The starting design was a 123-residue nanobody (VHH) modelled against an RNA polymerase sigma factor from Streptomyces, possibly a single domain of that protein.

Target sequence: MTVGPPGVGTRDGDREESDARVIERSRDEPELFAVLYDRYADTVHRYAARRLGPEAAEDLMAETFVTAFQRRHTYDLERADARPWLFGIATNLVGRHRRAEARRFRALARLPAPVEHEEAVADRAVV

Starting nanobody: QVQLVESGGGLVQAGGSLRLSCAASGATFSLRFMTWFRQAPGKEREFVAAVSRSGGFITYLPSVKGRFTISRDNAKNTVYLQMSSLKPEDTAVYYCGGGERGPPLFSSLYNYWGQGTQVTVSS

Predicted starting complex, target first:
Amino acid sequence: MTVGPPGVGTRDGDREESDARVIERSRDEPELFAVLYDRYADTVHRYAARRLGPEAAEDLMAETFVTAFQRRHTYDLERADARPWLFGIATNLVGRHRRAEARRFRALARLPAPVEHEEAVADRAVV
Amino acid sequence: QVQLVESGGGLVQAGGSLRLSCAASGATFSLRFMTWFRQAPGKEREFVAAVSRSGGFITYLPSVKGRFTISRDNAKNTVYLQMSSLKPEDTAVYYCGGGERGPPLFSSLYNYWGQGTQVTVSS
């Protein structure tokens, strides 16, 4: 359906299938799960980017939807709104990533101070 | 604008191996994922494997996991699919896909496709 100029046409959601209905149908027609991606991918990406940075956000967003797709057979179809489910998966993945990142940074902090040529020169550009 | 060109397909005996290549050119930085899909006669295009731009996310169709390995060489803008322990059910045209958006699983979200390369596995 074509949406008219701003302030005129029908907005999304008026006649769209619920998330639960989309998920239910995707059990038999897997490509239909892409509708959930269209609905929520930008929101999941922004959430991840604010917490992990833009590169990790792309990977986390992909993992969120792949995990959700793999779990579509266990979704509670009485829950019309899938956002709590999607963000539950994303939040868990953000937490996992942050713990791995913290471990990496602690390992780096135990190493001698890095002597990068450009950084070291900049620090000692008292020349 | 991205162009994708597959190569490496052919006829191989069951249990054999092939390596498919997909060379990408043009505005390749805009691609978030590079994927392999396949289409057997009379069937819909089926997801096979995907790798993210960073290489940090890789996923596979369950029936090929452990037999196929996707990788990418960013210096050459090329994605590979190393296929081993091939079975007659793997017979299909294999397509390389690229997307600016979307998770790797859904062919409807991809804007760029190669012409495909035939893989035929016989006994």

Numbering runs sequentially along each chain, without an antibody scheme, and residues belong to the binder unless labelled as the target's. All structures and binding effects here were computed, and none was measured.

The nanobody sat against the target's helices. In CDR3, Pro103, Pro104, Leu105, Phe106 and Leu109 covered a largely hydrophobic patch including target Phe33, Ala34, Tyr37, Phe65, Val66 and Phe69, while Ser107 and Ser108 hydrogen-bonded to target Glu31. CDR1 and CDR2 met a more acidic stretch, where Ser52 and Ser54 hydrogen-bonded to target Asp59.

## Mutant 1: Arg32Asn + Gly56Ser

Arg32 in CDR1 packed against target Glu58, and Gly56 in CDR2 grazed target Asp59. The pair left the predicted hold on the target neither tighter nor looser. Asn32 hardly reached target Glu58, while Ser56 hydrogen-bonded to target Asp59. The changes may have cancelled or mattered little, and neither was kept.

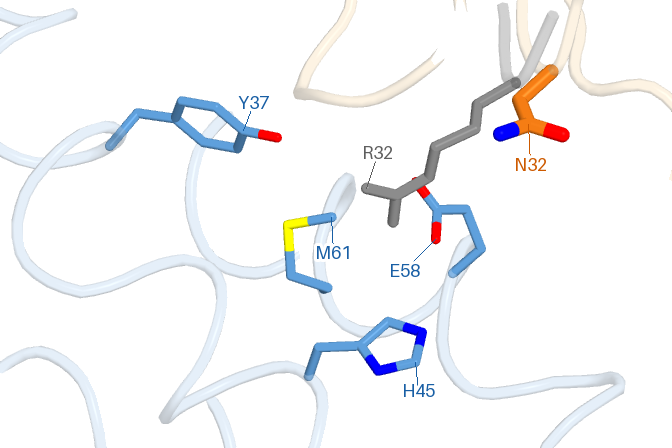
Arg32Asn near target Tyr37, His45, Glu58 and Met61, with the old side chain gray, the new one orange and target residues blue. Dashes in these pictures mark polar contacts in a single prediction; a bond that most other predictions lack is treated as absent in the text.

## Mutant 2: Phe57Thr

Phe57 in CDR2 lay across target Asp59, Ala62, Glu63 and Val66. Against the starting design, the mutant was at a predicted disadvantage. Thr57 hydrogen-bonded to target Asp59, including its backbone, and the pose shifted. In this setting, polar bonds apparently could not replace the ring's broad packing.

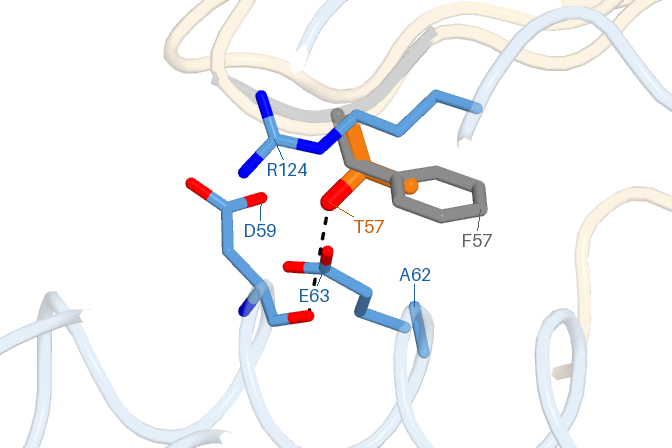
Phe57Thr near target Asp59, Ala62, Glu63 and Arg124, with the old binder laid onto the new pose.

## Mutant 3: Tyr110Ile

Tyr110 in CDR3 had no lasting contact with the target. Following the edit, the binder was predicted to bind more strongly, and this became the best design so far. Ile110 made no steady contact either, so the contacts do not explain the gain. An effect on loop shape is possible.

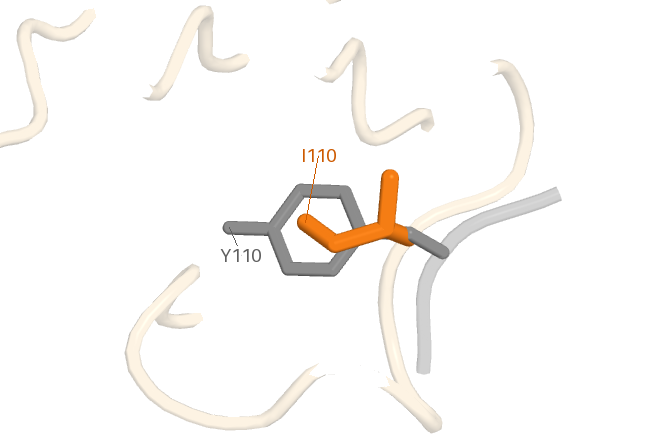
Tyr110Ile, with no target residue close enough to draw.

## Mutant 4: Arg32Asn

Arg32 now formed a salt bridge with target Glu58. Relative to the best design so far, predicted binding stayed about level. Asn32 only brushed that glutamate, but Arg101 in CDR3 gained a salt bridge to it, perhaps compensating. Arg32 was retained.

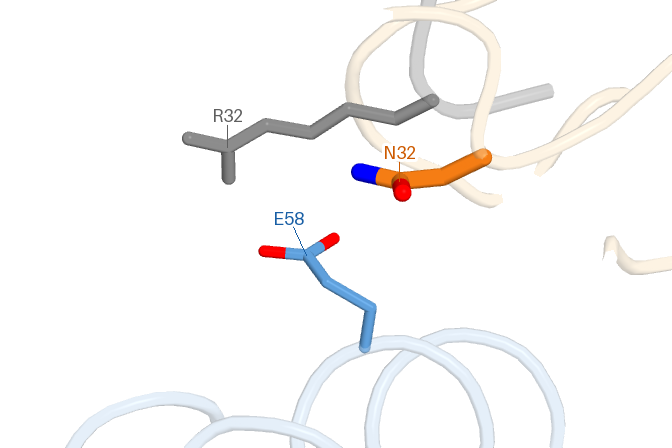
Arg32Asn beside target Glu58.

## Mutant 5: Phe106Tyr

Phe106 in CDR3 nestled among target Glu31, Phe33, Ala34 and Phe69. The edit loosened the modelled hold. Tyr106 packed only against target Pro30 and Phe69, and Pro103 lost target Phe65. The added hydroxyl probably fitted poorly in this mostly nonpolar site, displacing the ring.

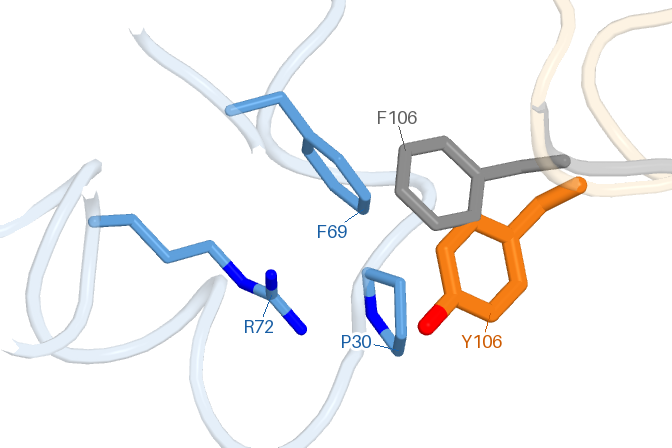
Phe106Tyr near target Pro30, Phe69 and Arg72, with the old binder laid onto the new pose.

## Mutant 6: Leu105Ile

Leu105 in CDR3 rested on target Val66 and Phe69. The predicted advantage went to the mutant, which became the best design so far, carrying Tyr110Ile + Leu105Ile. Ile105 touched the same two residues, so no new contact explains the result. Its shape may suit that surface better while staying equally hydrophobic.

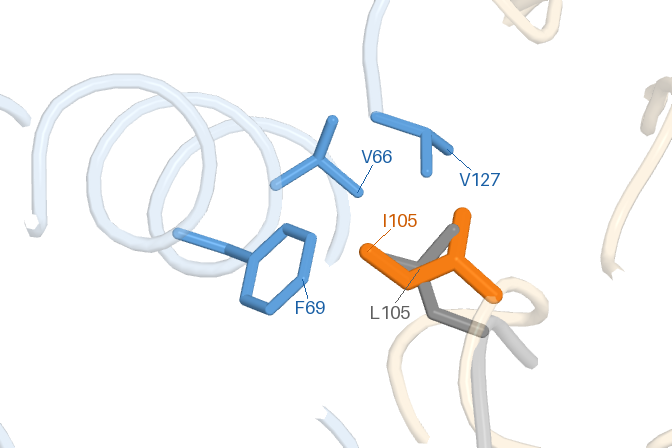
Leu105Ile near target Val66, Phe69 and Val127.

## Mutant 7: Ser108Gly

Ser108 in CDR3 hydrogen-bonded to target Glu31 through both backbone and side chain. After the edit, the binder was expected to bind more weakly. Gly108 kept only the backbone bond. Losing the hydroxyl was the likely cost, and glycine may also have made the loop more flexible.

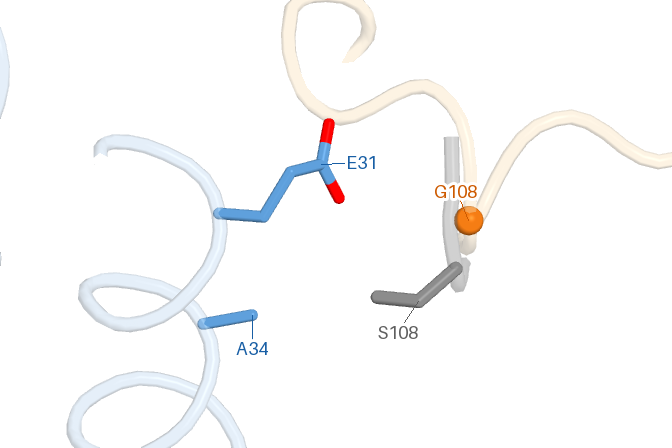
Ser108Gly near target Glu31 and Ala34.

## Mutant 8: Leu109Asp

Leu109 in CDR3 packed against target Ala34 and Tyr37. Compared with the best design so far, computed binding deteriorated. Asp109 made only glancing contact with target Ala34, and Pro103 lost target Phe65. A short, charged side chain presumably could not cover this hydrophobic surface, and nearby target Asp38 may have repelled it.

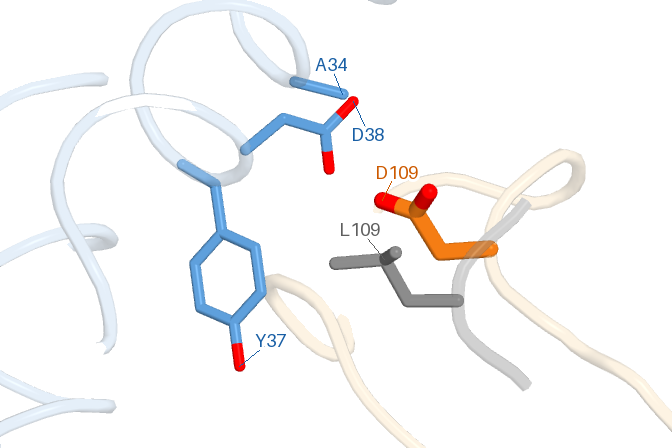
Leu109Asp near target Ala34, Tyr37 and Asp38.

## Mutant 9: Phe33Lys + Phe106Tyr

Phe33 in CDR1 leaned on target Ala62, while Phe106 contacted target Glu31, Phe33, Ala34 and Phe69. The predicted hold became far looser, and the complex could not be modelled with confidence. Both edits added polarity at packing positions, a plausible cause, but the share due to Lys33 was not isolated.

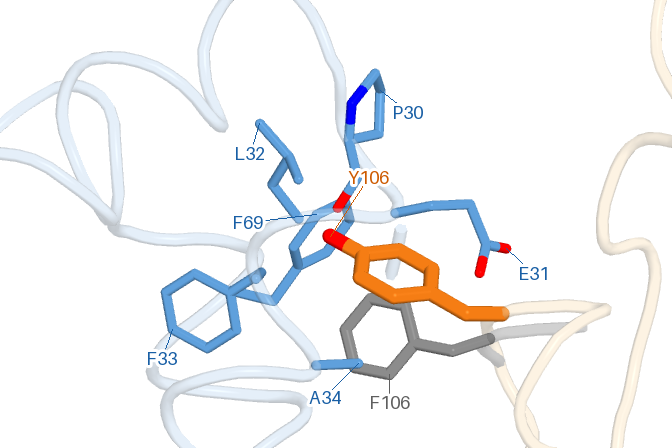
Phe106Tyr near target Pro30, Glu31, Leu32, Phe33, Ala34 and Phe69, with the mutant laid onto the earlier design's pose.

## Mutant 10: Ser108Phe

Ser108 supplied backbone and side-chain hydrogen bonds to target Glu31. The prediction favored the best design so far by a wide margin. Phe108 lost both bonds and packed against target Ala34. The pose shifted, with Pro103 gaining target Ala62 and Phe106 losing target Glu31. Together with the glycine result, this suggests a need for a small hydrogen-bond donor.

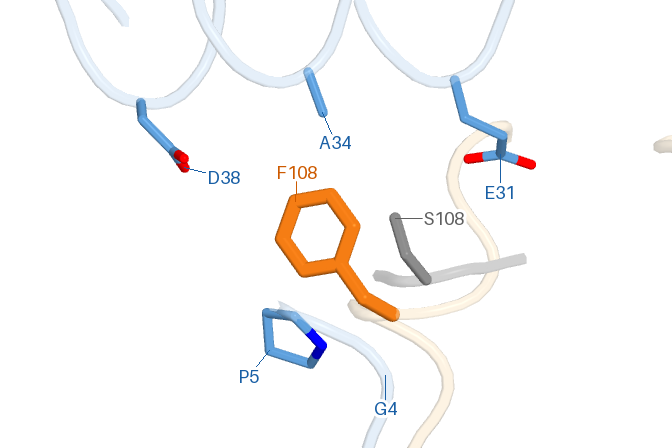
Ser108Phe near target Gly4, Pro5, Glu31, Ala34 and Asp38.

## Mutant 11: Arg32Tyr

Arg32 lay against target Glu58. With tyrosine there, the binder was predicted to bind about as strongly as before. Tyr32 found no steady partner and Phe33 lost target Ala62, but Arg53 in CDR2 moved against target Glu58. As with asparagine, another arginine seemed to cover the loss. The edit was not kept.

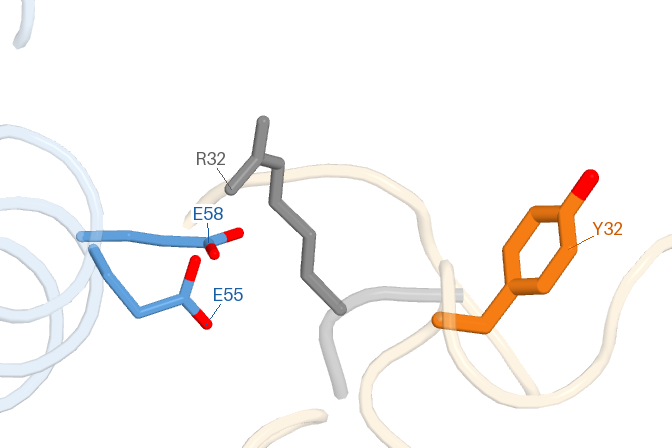
Arg32Tyr near target Glu55 and Glu58.

## Mutant 12: Phe106Tyr

Phe106, now next to Ile105, still touched target Glu31, Phe33, Ala34 and Phe69. Modelled binding fell below that of the best design so far. Tyr106 kept the three hydrophobic partners but lost target Glu31, and the Ser108 side chain lost its bond to that glutamate. Again, the site seemed unable to take a hydroxyl without disturbing neighboring contacts.

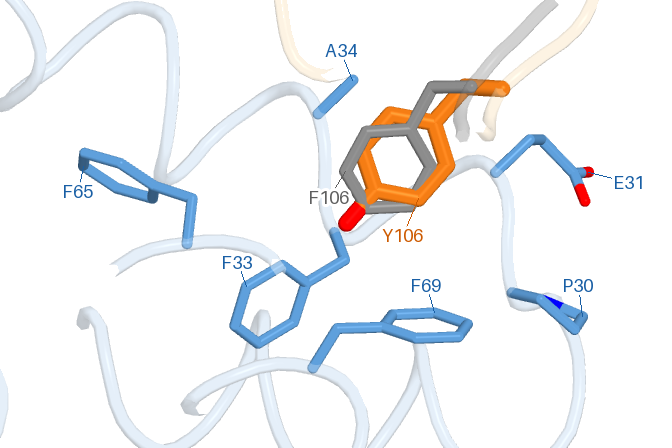
Phe106Tyr near target Pro30, Glu31, Phe33, Ala34, Phe65 and Phe69.

## Mutant 13: Arg101Lys + Ile105Thr

Arg101 formed salt bridges with target Asp42 and Glu58, and Ile105 packed against target Val66 and Phe69. Together, the edits loosened the predicted hold. Lys101 rested on target Tyr37 without either bridge, Thr105 had no steady contact, and the Ser108 side chain lost its bond to target Glu31. Lysine may span two carboxylates less well than arginine, and threonine offers less nonpolar surface, so either edit could have been responsible.

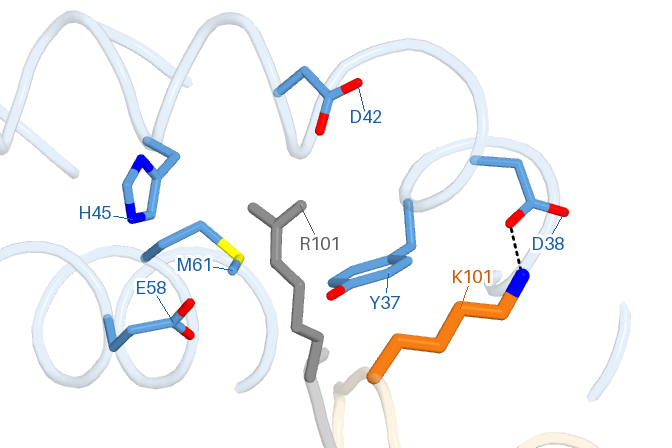
Arg101Lys near target Tyr37, Asp38, Asp42, His45, Glu58 and Met61.

## Mutant 14: Phe57Thr + Gly99Ile

Phe57 covered target Asp59, Ala62, Glu63 and Val66, whereas Gly99 in CDR3 had no regular target contact. The computed advantage lay with the mutant, and both edits joined the best design so far.

Thr57 packed only against target Glu63, and Ile99 had no steady contact. Elsewhere, Arg32 gained salt bridges to target Glu55 and Asp59, and Arg53 gained one to target Glu55. Hydrogen bonds from Ser52 and Ser54 to target Asp59 disappeared, as did that from the Gly102 backbone to target Tyr37. The new charge pairs may have outweighed those losses. Phe57Thr alone had fared worse on the starting design and Gly99Ile was never tried alone, so neither can take sole credit.

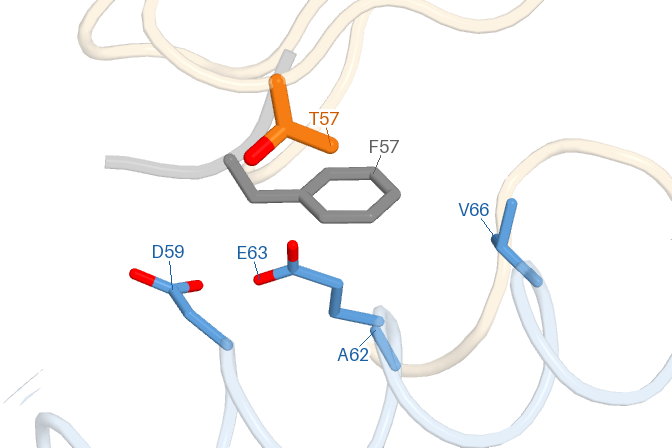
Phe57Thr near target Asp59, Ala62, Glu63 and Val66.

## Mutant 15: Ser107Arg

Ser107 in CDR3 bonded to target Glu31 through its backbone and hydroxyl. After the edit, expected binding was about as strong as before. Arg107 kept the backbone bond and added packing and a salt bridge with that glutamate, but Arg53 lost its bridge to target Glu55. The exchange may have been roughly even, and Ser107 stayed.

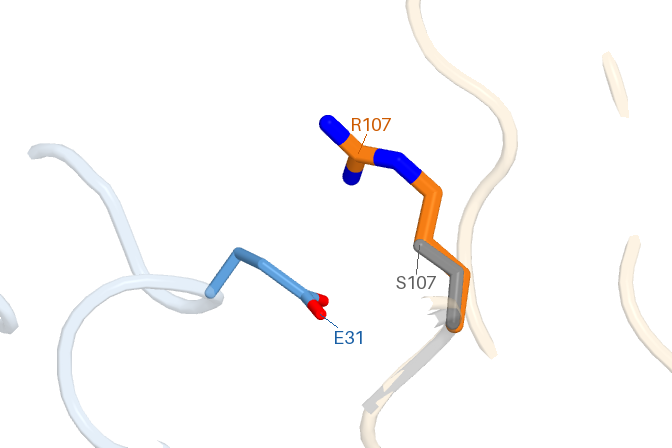
Ser107Arg beside target Glu31.

## Mutant 16: Phe29Ser

Phe29 in CDR1 had no consistent target contact. Relative to the best design so far, predicted binding was essentially unchanged. Ser29 likewise made no steady contact, suggesting that this position contributed little to the interface. The edit was not carried forward.

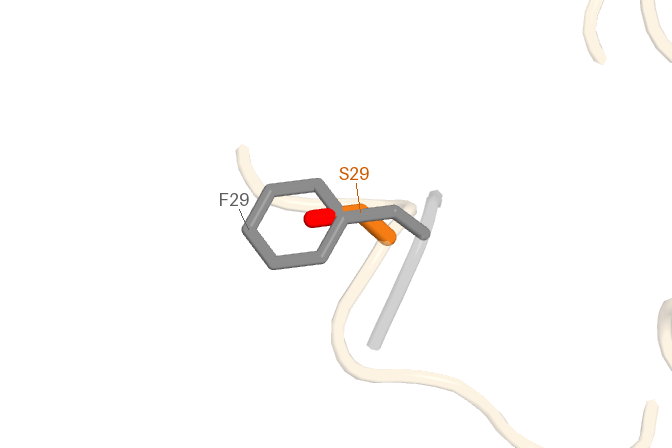
Phe29Ser, with no target residue close enough to draw.

## Mutant 17: Thr57Asn + Gly102Arg

Thr57 packed against target Glu63, and Gly102 in CDR3 skimmed target Tyr37, Met61 and Ala62. The modelled hold became much looser, and no reliable pose emerged. Arginine may have been too bulky where glycine lay so near the target, but the two edits were not tested separately.

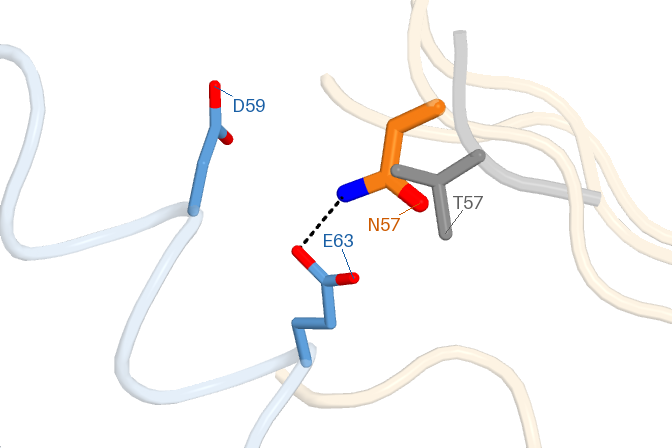
Thr57Asn near target Asp59 and Glu63.

## The resulting design

The overall best was mutant 14, carrying Phe57Thr + Gly99Ile + Leu105Ile + Tyr110Ile. It was predicted to bind far better than the starting design, with a confidently modelled interface.

Final nanobody: QVQLVESGGGLVQAGGSLRLSCAASGATFSLRFMTWFRQAPGKEREFVAAVSRSGGTITYLPSVKGRFTISRDNAKNTVYLQMSSLKPEDTAVYYCGGIERGPPIFSSLINYWGQGTQVTVSS

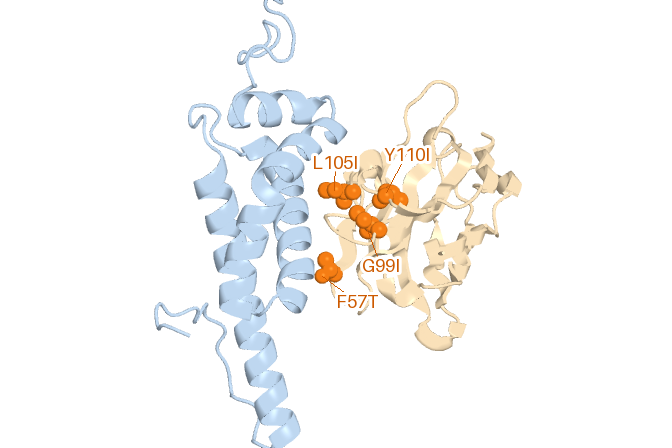
The final complex, with the target pale blue, the binder pale orange and side chains that differ from the start as orange spheres.

## What this target wants

The predictions favored a hydrophobic CDR3 core: Pro103 on target Tyr37 and Phe65, isoleucine at 105 on target Val66 and Phe69, phenylalanine at 106 among target Phe33, Ala34 and Phe69, and leucine at 109 on target Tyr37. At target Glu31, they favored a small hydrogen-bond donor, serine, at 108, while 107 accepted serine or arginine.

The acidic surface was met by arginines, with Arg101 bridging target Asp42 and Glu58, Arg32 bridging target Glu55 and Asp59, and Arg53 bridging target Glu55. Arg32 was replaceable in earlier designs, before it formed those two bridges. Phe33 and Thr59 added packing on target Ala62 and Val66, respectively. Thr57 was favored only in a design that also carried Ile99, and Ile110 helped without steady target contact.

The predictions argued against tyrosine at 106, aspartate at 109, and glycine or phenylalanine at 108. Lys33, Asn57, Lys101, Arg102 and Thr105 also warrant caution, although each appeared only alongside another edit.